# Reshaping a nanobody against a URI domain endonuclease

Let us begin with a threonine. It sat on a strand of our target, a putative endonuclease containing a URI domain from Bacteroidota, where the starting nanobody's CDR1 and CDR3 loops converged to hydrogen-bond with it. All the structures and binding effects described here were computed, not measured.

The target sequence: MYVVYAIKSTVANRIYVGFTSDLKRRMREHNSGKTKSTKGFMPWELIYTEEVETRVLARIREKYWKSGIGKEKLKSLISD

The starting nanobody: DVQLVESGGGLVQPGGSLRLSCAASGFIFSIKAMGWFRQAPGKEREFIGAINYDGDKTYYAVSEKGRFTISRDNSKNTLYLQMNSLRPEDTAVYYCAASNPHSRRYSNQGLYDYWGQGTLVTVSS

In silico complex, binder last:
Amino acid sequence: MYVVYAIKSTVANRIYVGFTSDLKRRMREHNSGKTKSTKGFMPWELIYTEEVETRVLARIREKYWKSGIGKEKLKSLISD
Amino acid sequence: DVQLVESGGGLVQPGGSLRLSCAASGFIFSIKAMGWFRQAPGKEREFIGAINYDGDKTYYAVSEKGRFTISRDNSKNTLYLQMNSLRPEDTAVYYCAASNPHSRRYSNQGLYDYWGQGTLVTVSS
Repeated sequence: MYVVYAIKSTVANRIYVGFTSDLKRRMREHNSGKTKSTKGFMPWELIYTEEVETRVLARIREKYWKSGIGKEKLKSLISD
Repeated sequence: DVQLVESGGGLVQPGGSLRLSCAASGFIFSIKAMGWFRQAPGKEREFIGAINYDGDKTYYAVSEKGRFTISRDNSKNTLYLQMNSLRPEDTAVYYCAASNPHSRRYSNQGLYDYWGQGTLVTVSS
């Protein structure tokens, strides 16, 4: 089982999408400066999760949420 | 099969307390934001509050100041609503809901992906 997730920077207009087998550990890594691609825009806030059964499915869903359409949907979930 | 099943509803006198439970199955409970809503007869469904995926942040409707407490136990896949100082106007069907979005718009019931069937709470003297 994998979790596909999206996080938003609290200090910049940035969204990061990834997947993990352990969401709680991964969120700590993002918010403790241990992930090169996200350390420059800490802190990060979780904005979306979904579970998938396999790593192959996780990569497919990650690619969707990284796409322009996926990013726009993510922005609509956090906008008012 | 995704299921959310509320329990613990019933008849209670004004001033009383009640603890509602919401048992979750068919999905990973510990990665979902969870919310409580209620619907009184003839009224629209109303937001009570929400709790984030790991339970360290809660959000409450302004109208529910200090009487209700939301908690969760991720080891038991269960969401809770502790209700104190109950009043006749708290009479409603109470619903739990689960959300893939983790936005601050928790009061927007359209963001919730899964819903329970509800449990009736009646507050009457």

Residues are numbered sequentially along each chain, without an antibody numbering scheme, which makes our threonine T49. Around it, the binder's I31 rested against target V3 and L23, its Y53 against L23 and L46, and its N100 and H102 paired backbones with the strand at T49 and I47. Further along CDR3, the binder reached target E45 and the end of a helix around L77.

## Round 1: I28H and N100S

The opening pair, I28H in CDR1 and N100S in CDR3, was predicted to leave binding about the same. Histidine still lay against target E51, but lacked isoleucine's contact with M1 and its backbone hydrogen bond to E51. Serine did what asparagine had done, touching target Y48 and pairing backbones with T49. Neither substitution was kept.

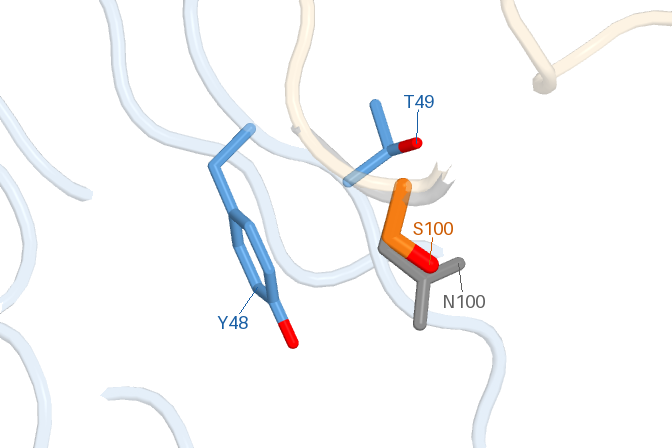
N100S beside target Y48 and T49, with the old side chain in gray, the new one in orange and target residues in blue. Dashes in these pictures mark polar contacts in a single prediction; the text follows the consensus of the predictions, so the two can differ.

## Round 2: I31Y and L111H

Combining I31Y in CDR1 with L111H in CDR3 was predicted to weaken binding. I31 had nestled among target V3, L23 and T49, while L111 had only grazed L77. The variant could not be placed reliably, so its contacts were unknown. Tyrosine may have been too bulky for that largely aliphatic patch, though either substitution could have been responsible.

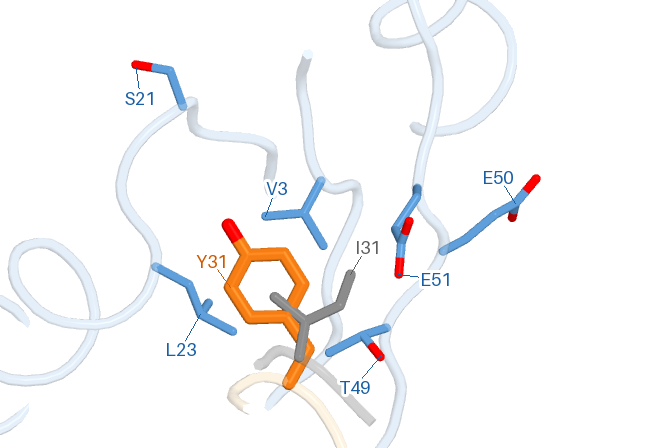
I31Y with the surrounding target residues, including V3, L23 and T49.

## Round 3: N100D and R104K

Next came N100D and R104K in CDR3, and predicted binding weakened. N100 had lain along target Y48 and T49, and R104 had formed a salt bridge with E45. No trustworthy arrangement emerged afterward. Aspartate perhaps put a charge where water was scarce, or lysine reached the glutamate less well than arginine.

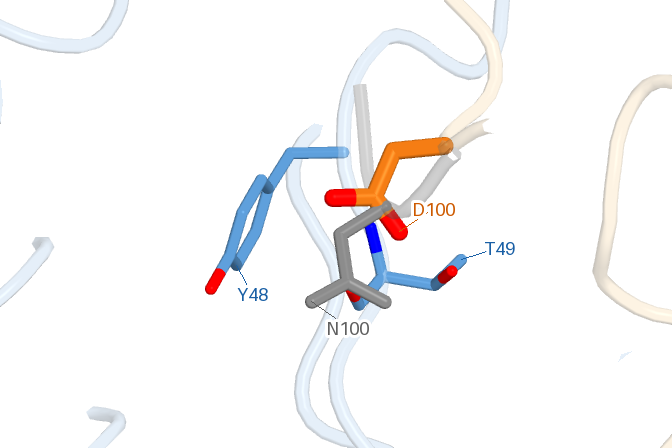
N100D next to target Y48 and T49.

## Round 4: Y53R and S103Q

Y53R in CDR2, together with S103Q in CDR3, was predicted to weaken binding greatly. The tyrosine had covered target L23 and L46, and the serine had hydrogen-bonded to the backbone of L77. With the new geometry uncertain, we could only infer that a charged arginine suited those leucines poorly, or that glutamine was too long for serine's place.

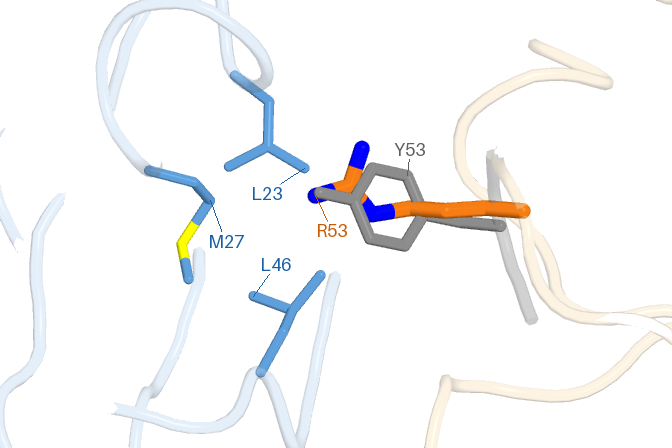
Y53R near target L23, M27 and L46.

## Round 5: F27V and S103L

With F27V in CDR1 and S103L in CDR3, predicted binding fell sharply, and the complex had no dependable structure. F27 had merely brushed target E51, whereas S103 had bonded to the backbone of L77. Leucine has no hydroxyl to offer there, which made it a plausible culprit, but removing phenylalanine might also have disturbed CDR1.

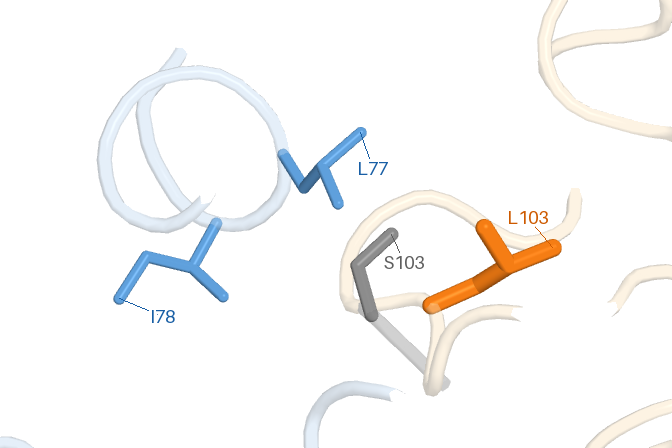
S103L beside target L77 and I78, with the variant laid onto the earlier design's pose.

## Round 6: N100V and R105E

The CDR3 substitutions N100V and R105E were predicted to weaken binding. Previously, N100 had followed the target strand, and R105 had hydrogen-bonded to the backbones of target S76 and S79. Where the variant sat was unclear. Glutamate cannot donate hydrogen bonds as arginine does and might have been repelled by target D80, while branched valine might have crowded the strand.

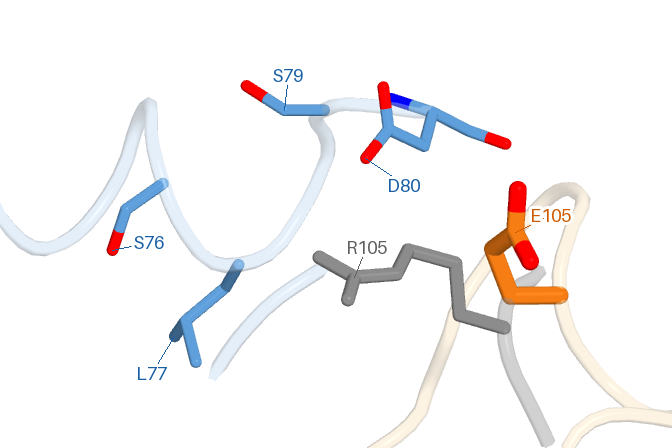
R105E with target S76, L77, S79 and D80.

## Round 7: I31F

What about I31F on its own? It was predicted to weaken binding, and this time the loss belonged to a single substitution. No reliable placement emerged, but since phenylalanine is also hydrophobic, shape was the likely problem: the patch formed by target V3, L23 and T49 seemed to prefer isoleucine to a broad ring.

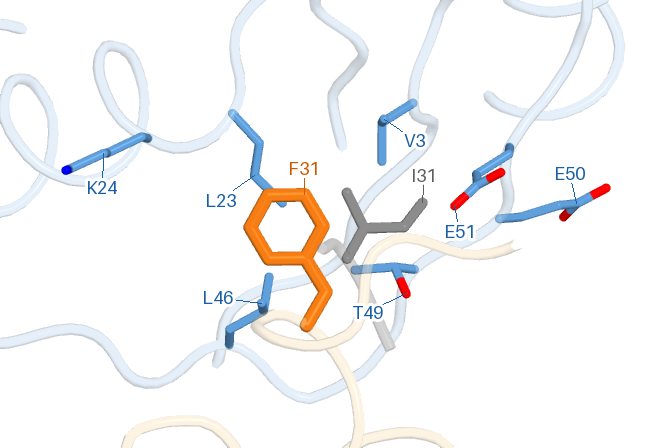
I31F among target residues including V3, L23, L46 and T49.

## Round 8: N100F

Another lone substitution, N100F, weakened predicted binding. Asparagine had touched target Y48 while its backbone bonded to T49; the phenylalanine variant's position was too uncertain to read. A ring beside a tyrosine may sound attractive, but backbone pairing demands a close approach, which a large side chain probably hindered.

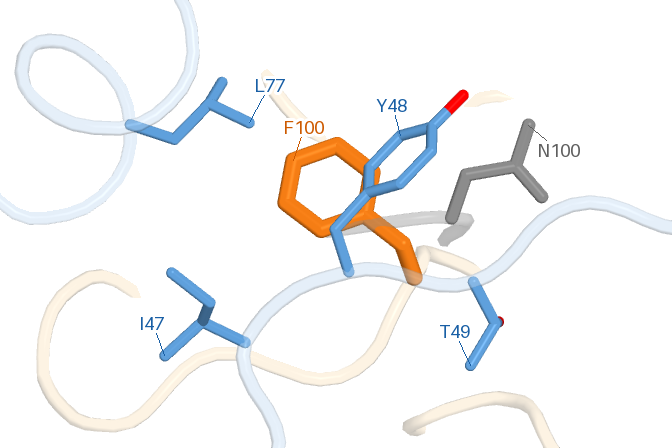
N100F with target I47, Y48, T49 and L77.

## Round 9: N100T and H102V

Making N100T and H102V together was predicted to weaken binding, so the starting nanobody remained the best design so far. H102 had stretched across target L46 through T49, bonding to the backbone of I47 and to T49. Valine only skimmed L46 and I47, and threonine at binder position 100 scarcely reached T49. The backbone pairing was gone, as was the bond from binder S103 to target L77, suggesting that the loop had loosened more widely.

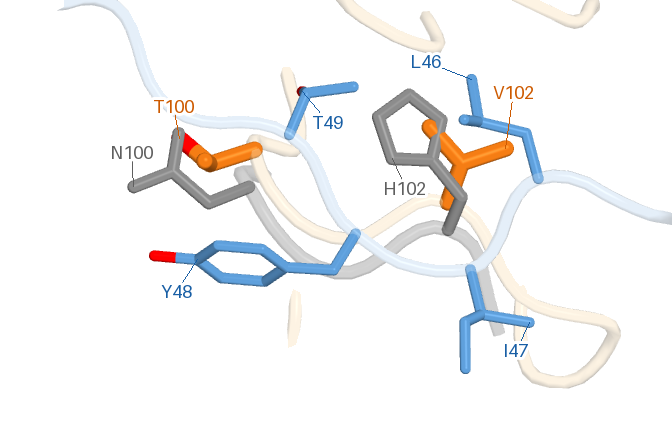
H102V and N100T along target L46, I47, Y48 and T49.

## Round 10: I28L and N100S

I28L paired with N100S was predicted to strengthen binding, and both were carried forward in the best design so far. Leucine gave up target M1 but retained the packing and backbone hydrogen bond with E51. Serine preserved asparagine's contacts and added a hydrogen bond to the backbone of target T49, a natural job for a short hydroxyl side chain. Binder I31 also picked up target E50.

Recall that N100S had brought no gain alongside histidine at position 28. That comparison favored leucine over histidine, but it did not tell us how to divide the credit between I28L and N100S.

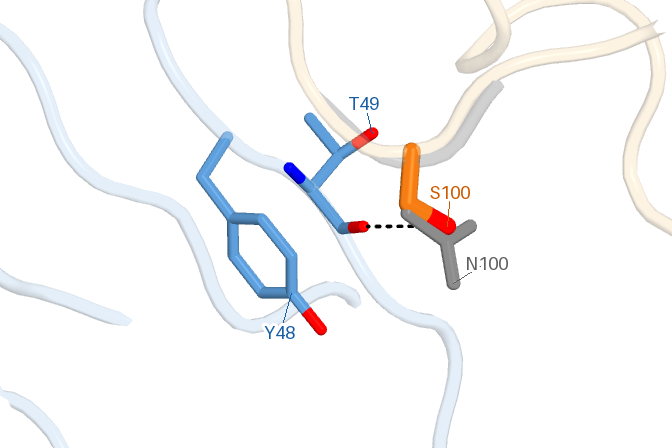
N100S against target Y48 and T49.

## Round 11: S100T and S103N

On this new background, S100T and S103N were predicted to weaken binding. Threonine still bonded to the backbone of target T49, but lost the backbone pairing and the contact with Y48. Asparagine stayed against target I78 without serine's bond to L77. Neighbors rearranged too: binder P101 traded target L77 for L46 and T49, and binder H102 let go of L46. Even these modest enlargements appeared to shift the loop.

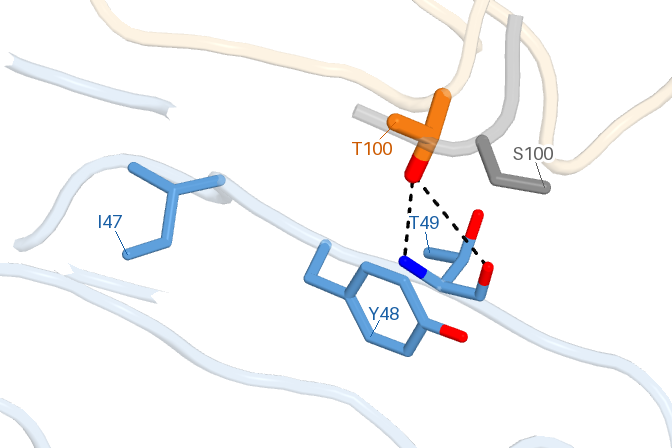
S100T beside target I47, Y48 and T49.

## Round 12: I31F

I31F returned, now alongside L28 and S100, and was predicted to weaken binding severely. Isoleucine had contacted target V3, L23, T49, E50 and E51. Phenylalanine kept only V3 and the backbone hydrogen bond to T49. The larger residue thus touched less of the target, supporting our inference about shape.

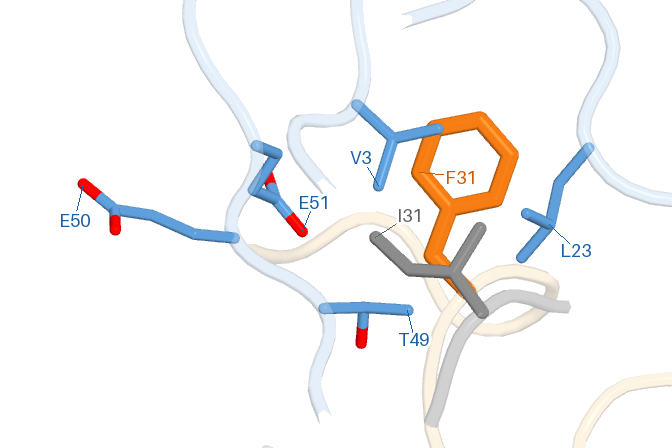
I31F with target V3, L23, T49, E50 and E51.

## Round 13: S100M and L111Y

For S100M with L111Y, the prediction was much weaker binding. Methionine leaned on target Y48 and T49 but made none of serine's hydrogen bonds. Tyrosine exchanged a faint touch on target L77 for equally faint ones on S79 and D80, and binder I31 lost E50 and E51. New packing elsewhere, including binder D54 against target K24, apparently could not make up for these losses.

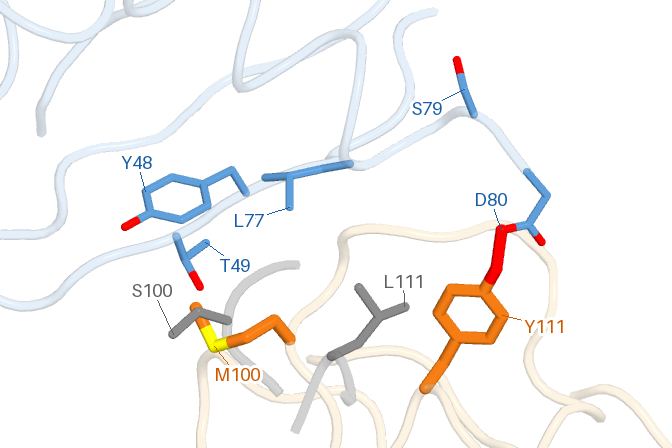
S100M and L111Y with target Y48, T49, L77, S79 and D80.

## Round 14: P101V

The single CDR3 substitution P101V was predicted to strengthen binding, and it joined the best design so far. Valine rested against target L77 just as proline had. The difference appeared further along, where binder R105 gained a hydrogen bond to the backbone of L77. Removing proline's ring may have let the loop settle while preserving a hydrophobic contact.

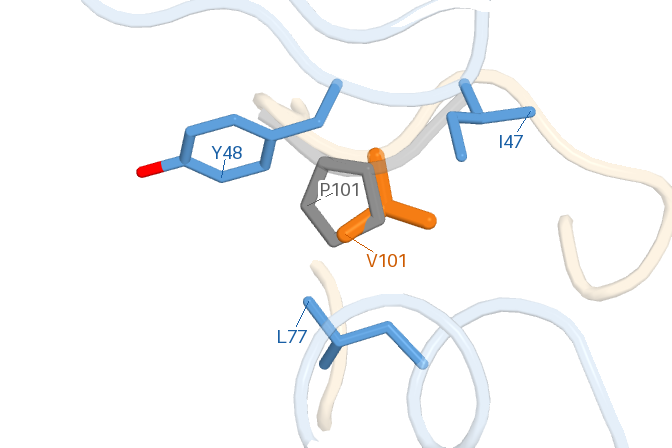
P101V near target I47, Y48 and L77.

## Round 15: A33T

A33T in CDR1 made no appreciable difference to predicted binding and was not retained. Neither alanine nor threonine touched the target consistently, so there was little for this substitution to alter directly.

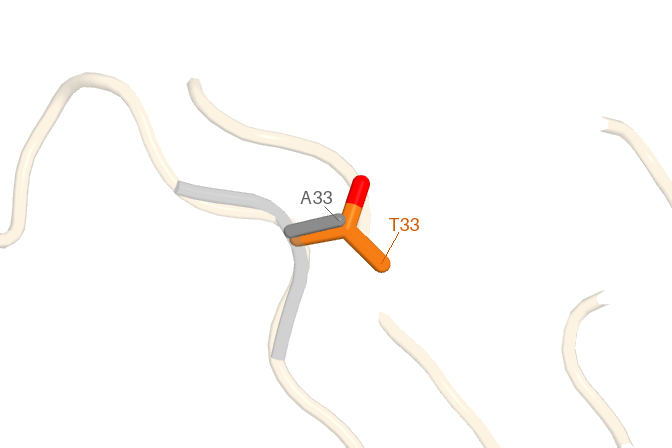
A33T, with no target residue close enough to be drawn.

## Round 16: F27W and V101I

Together, F27W and V101I were predicted to weaken binding. Tryptophan pressed against target E51, which phenylalanine had hardly reached, and isoleucine maintained valine's contact with L77. Binder S100, however, lost its contact with target Y48. Added bulk may have nudged the interface, but the contacts did not clearly explain the result.

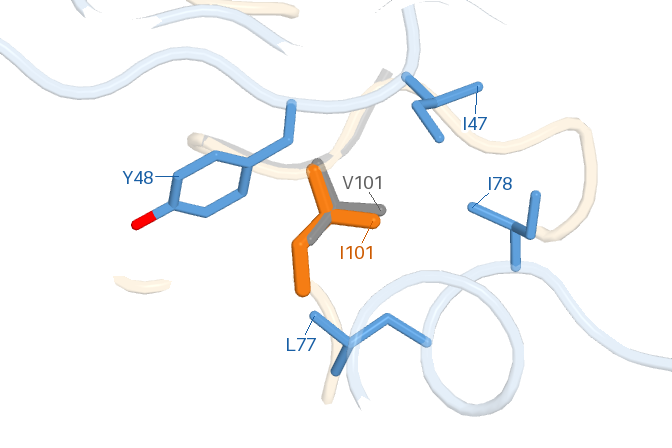
V101I with target I47, Y48, L77 and I78.

## Round 17: V101L and H102G

V101L combined with H102G was predicted to weaken binding drastically. Leucine still met target L77. Glycine preserved the backbone pairing with target I47, but histidine's packing from L46 through T49 and its hydrogen bond to T49 disappeared, and binder S103 lost I78. The missing histidine side chain seemed the likelier cause, although H102G was never tried alone.

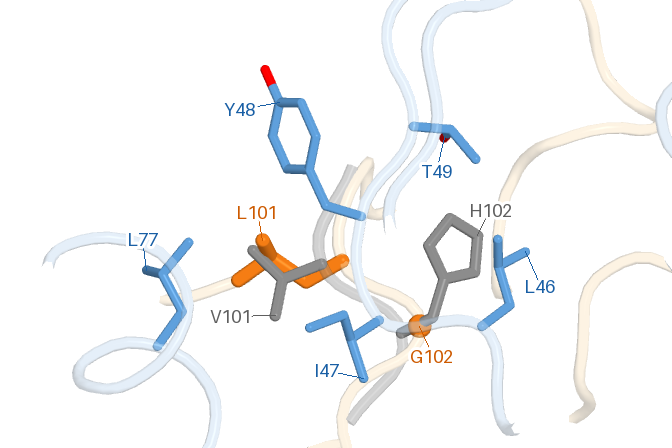
H102G and V101L with target L46, I47, Y48, T49 and L77.

## The resulting design

The best design overall came from round 14. It carried I28L, N100S and P101V and was predicted to bind far more strongly than the starting nanobody, with moderate confidence in the modelled interface.

Its sequence: DVQLVESGGGLVQPGGSLRLSCAASGFLFSIKAMGWFRQAPGKEREFIGAINYDGDKTYYAVSEKGRFTISRDNSKNTLYLQMNSLRPEDTAVYYCAASSVHSRRYSNQGLYDYWGQGTLVTVSS

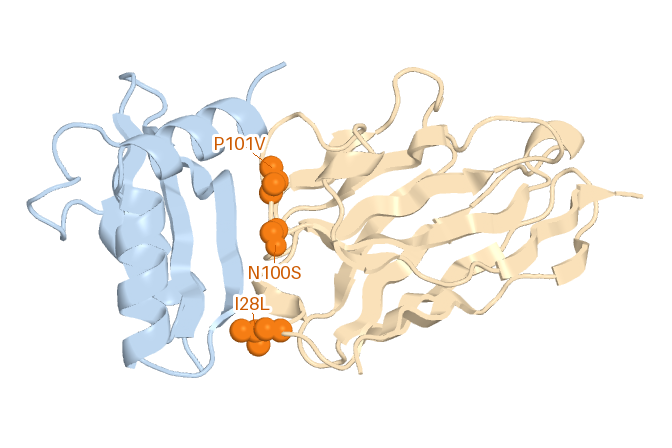
The whole final complex, with the target in pale blue, the binder in pale orange and the side chains that differ from the start as orange spheres.

## What this target wanted from a binder

So what should we take away? The predictions favored a CDR3 whose backbone paired with the target strand at I47 and T49. That went with a small, uncharged, unbranched polar residue at binder position 100, serine in the best design, and a histidine at 102 that could both pack and hydrogen-bond. Between them, valine was preferred to proline against target L77.

On the neighboring hydrophobic patch, the favored binder kept aliphatic I31 against target V3 and L23, and aromatic Y53 over L23 and L46, while its L28 lay beside E51. It also retained a small S103 near target I78, and arginines at 104 and 105 that formed salt bridges with E45 and D80, respectively.

The clearest things to avoid, according to the predictions, were aromatic rings at binder positions 31 and 100. Evidence from paired substitutions, and therefore less certain, also argued against branched, long or acidic residues at 100, enlarging V101 or S103, and replacing Y53, H102 or either arginine.